Target, a YCII-related domain-containing protein from Streptomyces: MYQPIQTWSQRDRTVPRMLILELAFTADATPERLAARPAHRQRLTRLHAEGRLVAAGPFADDSGAVLIFDVDRPGLEEIMAADPYYGTPGVRVHGVREWTPLVGPARGA

Starting design, a 64-residue minibinder: GPFDEAKHRRLVRGMSYAELEALLRDLEEKNKNTETSKRIIALVREELASLPPSDDPPPDLRDF

The two are predicted to dock like this:
């Protein structure tokens, strides 16, 4: 379930807002998902090198994944629109949440 | 929906030899009996035949 974005005081802070994208995968790997992985991984590698992707990886049971982006919502919308992986059979966007990393991930690492 | 051959041909043509071999193994192990899988396998084999062989290790292809 998508939560409404708060557009008041928290957006005005100088601490960067990050976006957590959660994916869910169908139990059976679809051939379309398997075929789309290399191009998707190349794009994520480029985004990480550019400092726009902080981290990405699957859950331990491979039921889904978490991708953490250092972009705003329009930036994530552009990233997702440019990558056909997110519309591939067997891939579902579970949700997108805003997150403020007060302790934790190094930028650009 | 119907199989998008043009999309999958573009995906396959963008892969290295090692990525194609890893994809072929995954399709044959996990999903070889569907019509879509058979079509993707055919594209992968066509592309492998057009590339010089490589001994590079397969990439880690877990989904994320």
């Amino acid at each position: 379930m998508y939560q409404p974005i708060q557009t008041w005081s928290q957006r005005d802070r100088t601490v960067p807002r990050m976006l957590i994208l959660e994916l869910a995968f169908t139990a059976d790997a679809t051939p379309e998902r398997l075929a789309a992985r290399p191009a998707h991984r190349q794009r994520l590698t480029r985004l990480h090198a550019e400092g726009r992707l902080v981290a990405a990886g699957p859950f331990a049971d491979d039921s889904g994944a978490v991708l953490i982006f250092d972009v705003d919502r329009p930036g994530l919308e552009e990233i997702m629109a440019a990558d056909p992986y997110y519309g591939t059979p067997g891939v579902r966007v579970h949700g997108v949440r805003e997150w403020t990393p007060l302790v934790g991930p190094a930028r650009g690492a | 929906g119907p199989f998008d051959e043009a999309k999958h041909r573009r995906l396959v043509r963008g892969m290295s030899y090692a990525e194609l071999e890893a994809l072929l193994r995954d399709l044959e192990e996990k999903n070889k009996n569907t019509e879509t899988s058979k079509r993707i396998i055919a594209l992968v084999r066509e592309e492998l035949a057009s590339l010089p062989p490589s001994d590079d290790p397969p990439p880690d292809l877990r989904d994320f």

The binder's three helices gather around the target's helical stretch from Pro31 to Pro38, a surface rich in proline, alanine and leucine. The binder's tail, Asp60 to Phe64, reaches an adjoining area that includes target Arg33, Arg37, Arg41 and Pro58. All structures and binding outcomes here are computed, not measured. Each mutant is built on the current lead, initially the starting design, and compared with it.

## Mutant 1: L23I+N31D+I40Y

In the binder, Leu23 of helix 2 rests on target Leu34 and Ala35, loop residue Asn31 hydrogen-bonds to the backbone of target Ala29, and Ile40 of helix 3 covers target Pro31 and Ala35. L23I+N31D+I40Y is a large predicted loss for binding. No reliable complex emerges. Aspartate lacks asparagine's side-chain hydrogen-bond donor and tyrosine may crowd the interface, but the swaps cannot be judged separately.

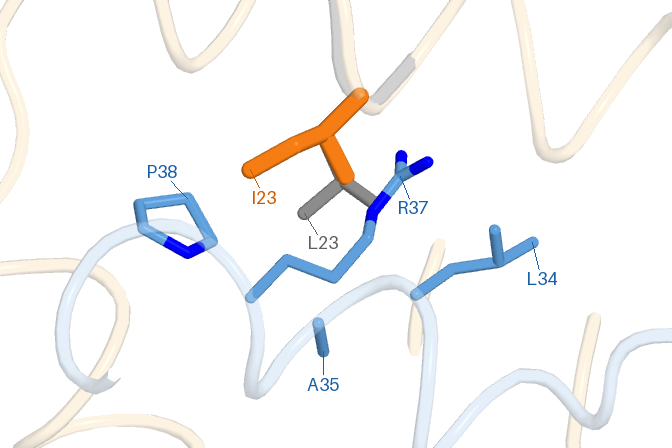
L23I laid onto the earlier pose near target Leu34 and Ala35, with the old side chain gray, the new one orange and target residues blue. Only one of the repeated predictions is pictured each time, with dashes for its possible hydrogen bonds; a bond that most other predictions lack is treated as absent in the text.

## Mutant 2: K7E+S37Q+D63S

Binder Lys7, in helix 1, grazes target Pro84 and Thr88, while Ser37, in helix 3, meets target Pro31. The tail's Asp63 forms salt bridges with target Arg33 and Arg37 and a hydrogen bond with target Tyr85. K7E+S37Q+D63S yields a much looser binder in the prediction. Its placement is uncertain. Serine cannot form those salt bridges, which may contribute.

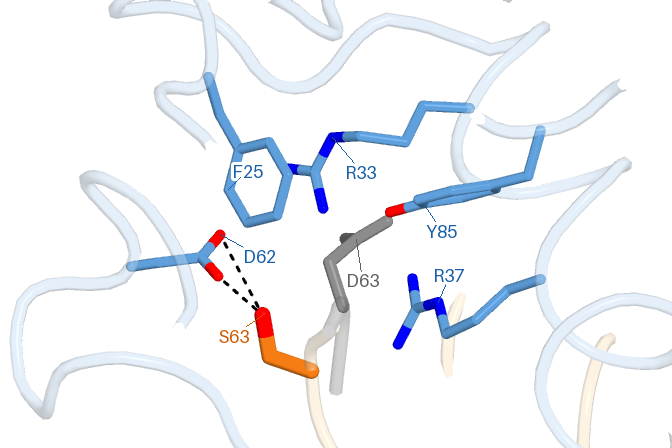
D63S with target Phe25, Arg33, Arg37 and Tyr85.

## Mutant 3: L27K+S37Y+R62M

Binder Leu27, in helix 2, lies against target Pro31 and Leu34, and binder Ser37 touches the same proline. The tail's Arg62 contacts target Pro58 and pairs with target Asp62. Relative to the current lead, L27K+S37Y+R62M makes the modelled interaction far weaker. The binder finds no dependable position. Putting a charge on a nonpolar patch and removing a salt bridge are both plausible costs.

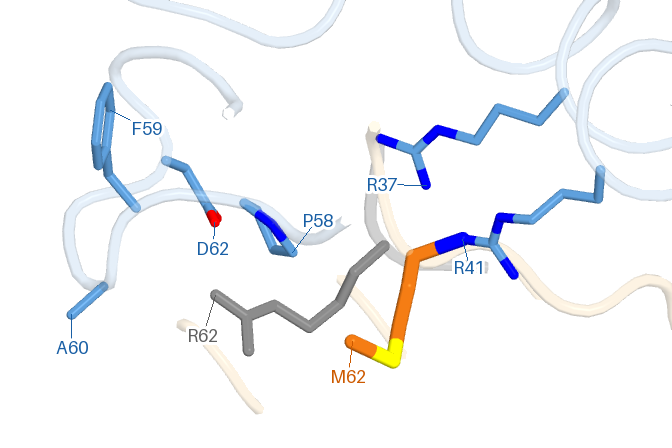
R62M with target Arg41, Pro58, Phe59 and Asp62.

## Mutant 4: L11V+D63Q+F64L

Binder Leu11, in helix 1, contacts target Ala36, and binder Asp63 pairs with the target's arginines. The terminal Phe64 nestles among target Arg41, Leu44 and Ala56 to Pro58. Given L11V+D63Q+F64L, the mutant is expected to fall far short of the current lead. No trustworthy pose results. Two smaller hydrophobic side chains and a lost charge could weaken the helix and tail contacts together.

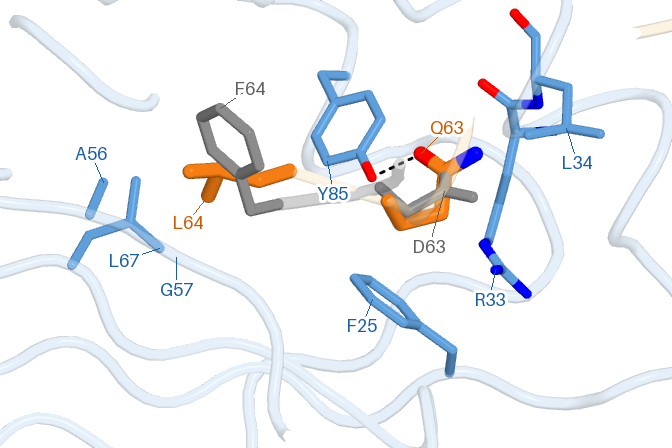
F64L and D63Q with target Phe25, Arg33, Ala56 and Tyr85.

## Mutant 5: L23M+S37N

Binder Leu23 sits on target Leu34 and Ala35, and binder Ser37 on target Pro31. L23M+S37N is a major loss for predicted binding. The docking is unresolved, even though the tail sequence is intact. This suggests a tight fit around the target helix, with little tolerance for a flexible methionine, a larger polar asparagine, or the pair.

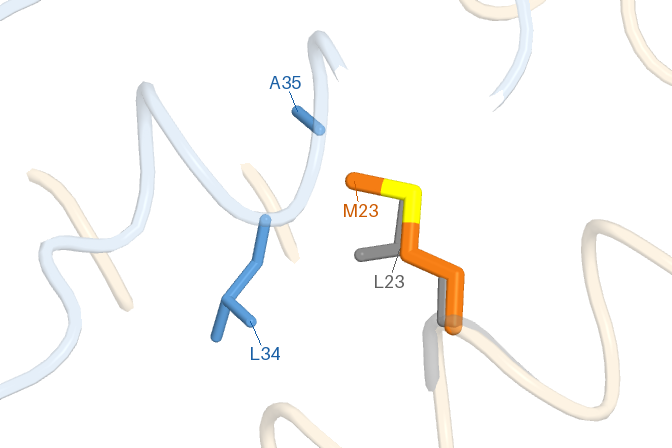
L23M laid onto the earlier pose beside target Leu34 and Ala35.

## Mutant 6: M15W+N31S+D63E

Binder Met15, in the loop after helix 1, spans target Ala35 and Pro38. Binder Asn31 bonds to the target's Ala29 backbone, and binder Asp63 to its Arg33 and Arg37. M15W+N31S+D63E yields a binder predicted to be far looser. No convincing arrangement appears. Glutamate keeps the charge, so changes in shape and reach, such as tryptophan's bulk, are likelier causes.

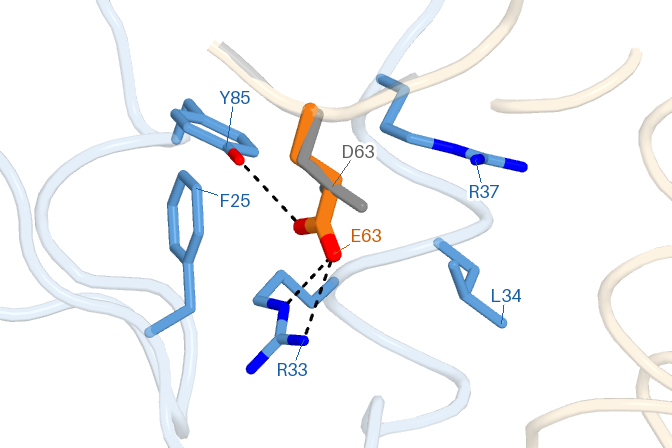
D63E with target Phe25, Arg33, Arg37 and Tyr85.

## Mutant 7: L23M+D63P

Binder Leu23 contacts target Leu34 and Ala35, while binder Asp63 engages target Phe25, Arg33, Arg37 and Tyr85. Against the current lead, L23M+D63P makes the computed interaction much weaker. The complex is again poorly defined. Proline removes the charge and restricts the tail's backbone. L23M, shared with mutant 5, is also suspect, though it is not tested alone.

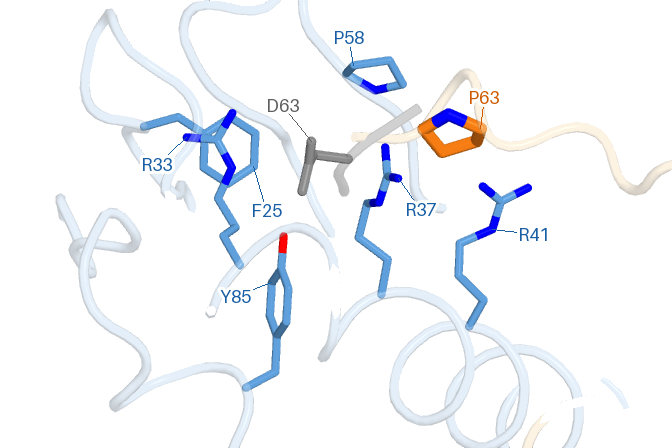
D63P laid onto the earlier pose near target Arg33, Arg37 and Tyr85.

## Mutant 8: E19G+S37L+D63E

Binder Glu19, in helix 2, leans on target Pro38, binder Ser37 on target Pro31, and binder Asp63 on the target's arginines. With E19G+S37L+D63E, binding is expected to fall well below that of the current lead. There is no credible pose to inspect. Glycine may loosen helix 2. Larger residues at binder position 37 have now accompanied heavy losses whether polar, aromatic or aliphatic, suggesting limited room.

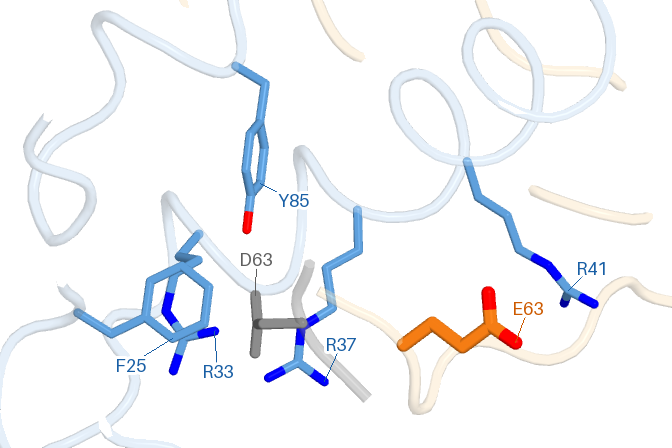
D63E with target Arg33, Arg37, Arg41 and Tyr85.

## Mutant 9: H8Y+E19D

Binder His8, in helix 1, only brushes target Glu32 and Ala35, and binder Glu19 contacts target Pro38. H8Y+E19D is a predicted gain for binding and becomes the current lead.

Binder Tyr8 now packs against target Glu32 and Ala35, while the shorter Asp19 still reaches target Pro38. The larger ring probably fills space that histidine leaves open, although neither swap is isolated. The gain comes even as binder Leu11 leaves target Ala36 and binder Arg62 loses its bonds to target Arg41 and Asp62.

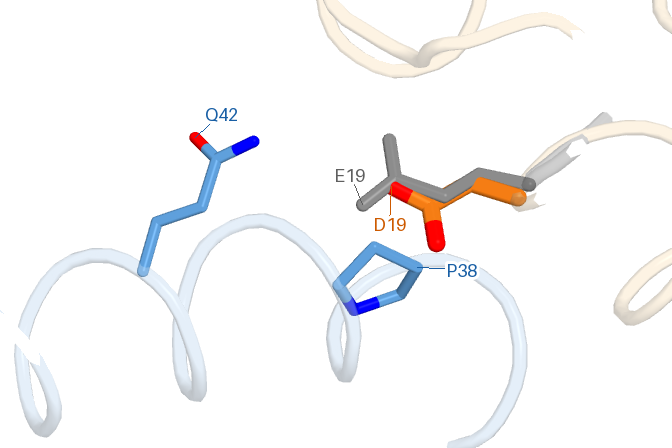
E19D with target Pro38 and Gln42.

## Mutant 10: N31L+T36R+I40F

Binder Asn31 bonds to the target's Ala29 backbone and touches its Pro31. In binder helix 3, Thr36 contacts target Pro31 and Glu32, and Ile40 contacts target Pro31 and Ala35. N31L+T36R+I40F yields a considerably looser binder in the model.

Binder Leu31 spreads over target Ala29, Thr30, Pro31 and Leu34 but gives up the hydrogen bond. Binder Arg36 retains only target Pro31, and Phe40 keeps isoleucine's partners. Binder Tyr8 and Met15 both leave target Ala35. The added bulk may displace the helices, a cost that a new salt bridge from binder Lys7 to target Glu32 apparently cannot offset.

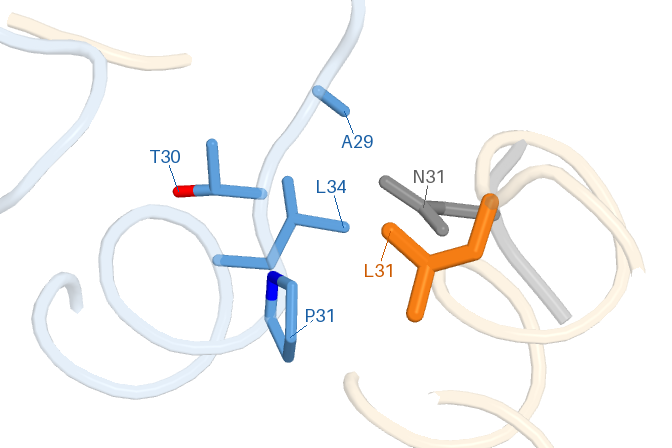
N31L with target Ala29, Thr30, Pro31 and Leu34.

## Mutant 11: G14A+N31H+F64I

Binder Gly14, in helix 1, skims target Gln42, and binder Asn31 bonds to the target's Ala29 backbone. In the current lead, binder Phe64 rests on target Arg41, Leu44 and Ala56. G14A+N31H+F64I makes the predicted interaction neither appreciably stronger nor weaker, and the swaps are not kept.

Binder Ala14 remains marginal, His31 preserves the hydrogen bond and the contact with target Pro31, and Ile64 still lies against target Arg41 and Leu44. Each replacement seems to do much the same job as its predecessor.

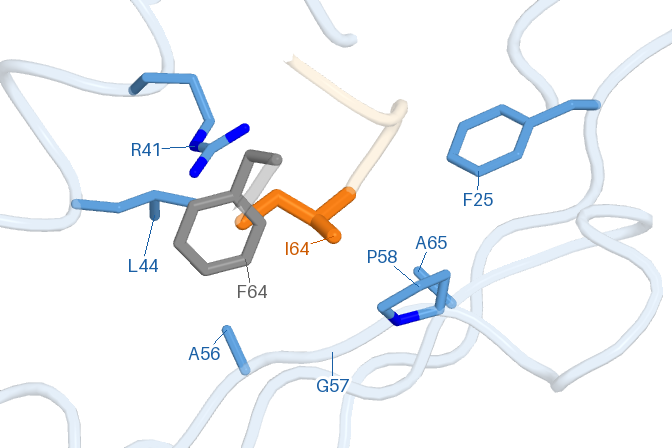
F64I with target Arg41, Leu44, Gly57 and Pro58, the old binder laid onto the new pose.

## Mutant 12: Y8M+I40Q+F64Y

Binder Tyr8 covers target Glu32 and Ala35, binder Ile40 covers target Pro31 and Ala35, and binder Phe64 sits by target Leu44. Given Y8M+I40Q+F64Y, the mutant is expected to bind far less well than the current lead. Its position cannot be established. Losing a ring and introducing a polar amide may both erode the packing around target Ala35.

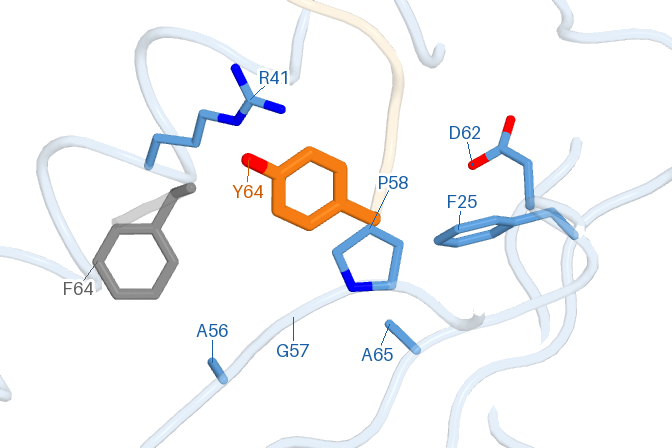
F64Y laid onto the earlier pose near target Arg41, Ala56 and Pro58.

## Mutant 13: Y8A+M15I+D19A

Binder Tyr8, Met15 and Asp19 together line target Glu32, Ala35 and Pro38. Y8A+M15I+D19A is a steep loss for computed binding. The prediction settles on no clear complex. All three replacements have less reach, so they probably leave this face of the target helix poorly covered.

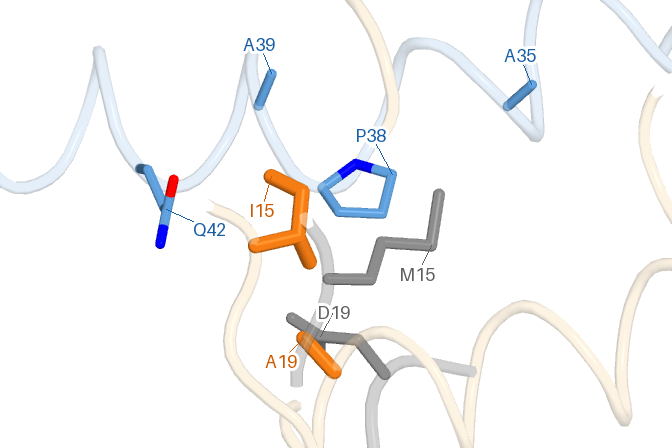
M15I and D19A with target Ala35, Pro38, Ala39 and Gln42.

## Mutant 14: Y8F+I40V+F64Y

Binder Tyr8 and Ile40 both touch target Ala35, along with target Glu32 and Pro31 respectively. Binder Phe64 contacts target Arg41, Leu44 and Ala56. Y8F+I40V+F64Y yields a much looser predicted binder.

Binder Phe8 moves to target Pro31 and Glu32, and Val40 reaches only the proline, so neither meets target Ala35. Binder Asn31 also loses its hydrogen bond. Tyr64 makes broader contact in the binder's tail, but the disturbed helical interface appears to matter more.

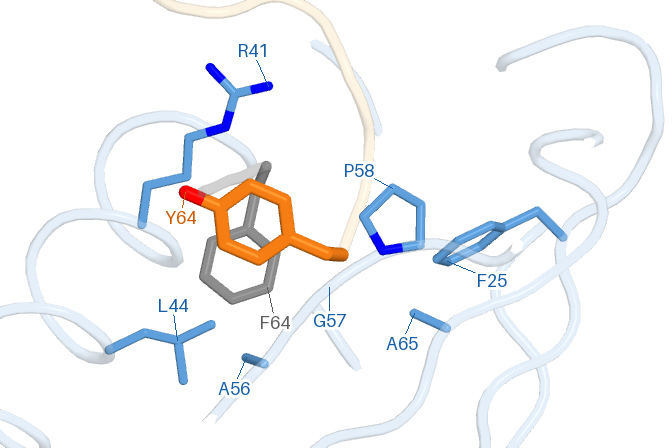
F64Y with target Arg41, Leu44, Ala56 and Pro58, the old binder laid onto the new pose.

## Mutant 15: T36V+S37G+F64Q

Binder Thr36 contacts target Pro31 and Glu32, binder Ser37 contacts target Pro31, and binder Phe64 lies on target Arg41, Leu44 and Ala56. Relative to the current lead, T36V+S37G+F64Q makes the modelled interaction stronger, and all three swaps carry forward.

The pose shifts. Binder Val36 keeps threonine's partners, Gly37 hardly touches target Pro31, and Gln64 has no persistent target contact. Binder Leu11 regains target Ala36, while binder Asp26 leaves target Leu34. A methyl in place of a hydroxyl may suit the proline surface, and glycine may give it room, though the contributions cannot be separated. The terminal phenylalanine is dispensable in this combination.

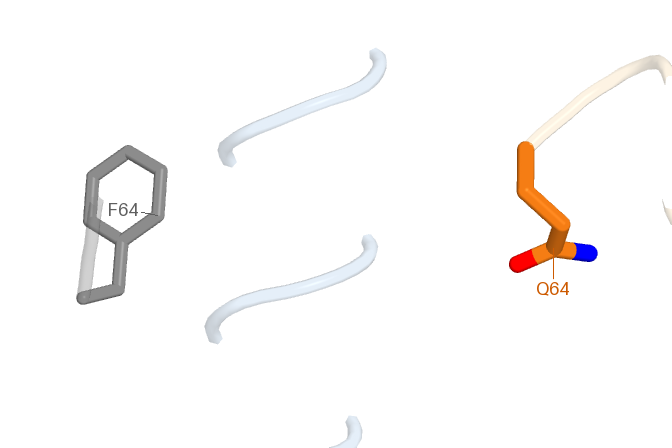
F64Q, the old binder laid onto the new pose, with no target residue near enough to draw.

## Mutant 16: K7L+D26E+D63G

In the current lead, binder Lys7 hydrogen-bonds to target Thr88, and Asp26 of helix 2 forms a salt bridge with target Arg37. Binder Asp63 no longer has a stable target partner. Given K7L+D26E+D63G, the mutant is expected to surpass the current lead in binding, and it takes its place.

Binder Leu7 trades the hydrogen bond for packing on target Pro84. The longer Glu26 keeps the salt bridge and also reaches target Leu34, while Gly63 stays unengaged. Added nonpolar contact plausibly explains the gain. Replacing binder Asp63, part of several earlier losses, may be tolerated because its salt bridges are already gone.

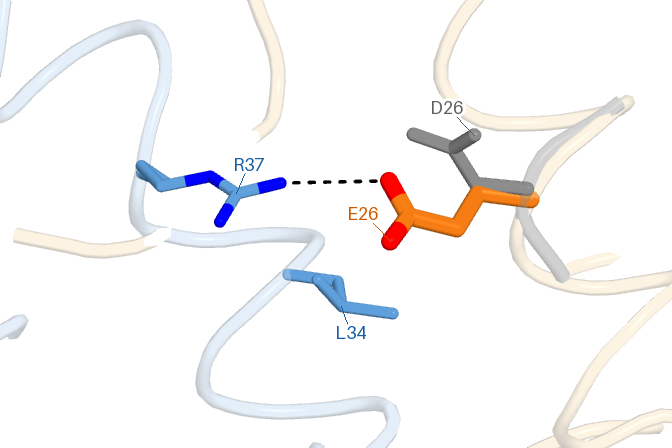
D26E with target Leu34 and Arg37.

## What the predictions favor

The best design is mutant 16: GPFDEALYRRLVRGMSYADLEALLRELEEKNKNTEVGKRIIALVREELASLPPSDDPPPDLRGQ

It combines H8Y+E19D, T36V+S37G+F64Q and K7L+D26E+D63G. It has a confidently modelled interface and is predicted to bind far better than the starting design.

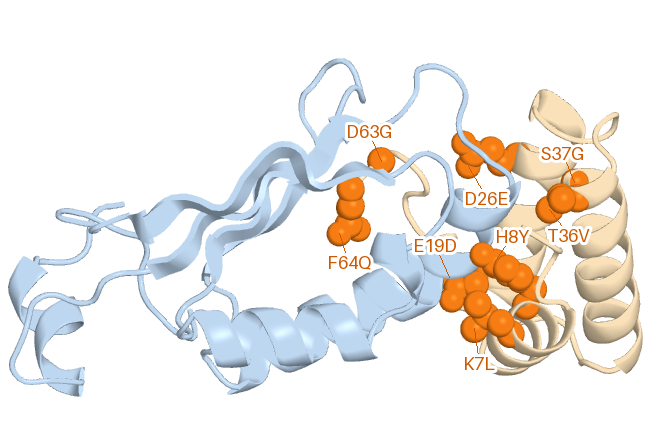
The final complex, with the target pale blue, the binder pale orange and side chains that differ from the start as orange spheres.

The predictions favor close, mostly nonpolar coverage of the target helix from Pro31 to Pro38. Binder Leu23, Leu27, Val36 and Ile40 supply aliphatic side chains around target Pro31, Leu34 and Ala35. Binder Tyr8 lays a ring over target Glu32 and Ala35, and Met15 and Asp19 cover target Pro38. Leucines at binder positions 7 and 11 extend the interface to target Pro84 and Ala36.

The favored polar features are a hydrogen-bond donor at binder position 31, asparagine or histidine, for the target's Ala29 backbone, and an acid at binder position 26 for target Arg37. The tail makes no steady contribution to the final interface.

Since swaps always come in groups, the cautions are inferences. The predictions argue against enlarging binder position 37, replacing Leu23 or Ile40, putting a charge at position 27, or giving up the reach of Tyr8 and Met15 toward target Ala35.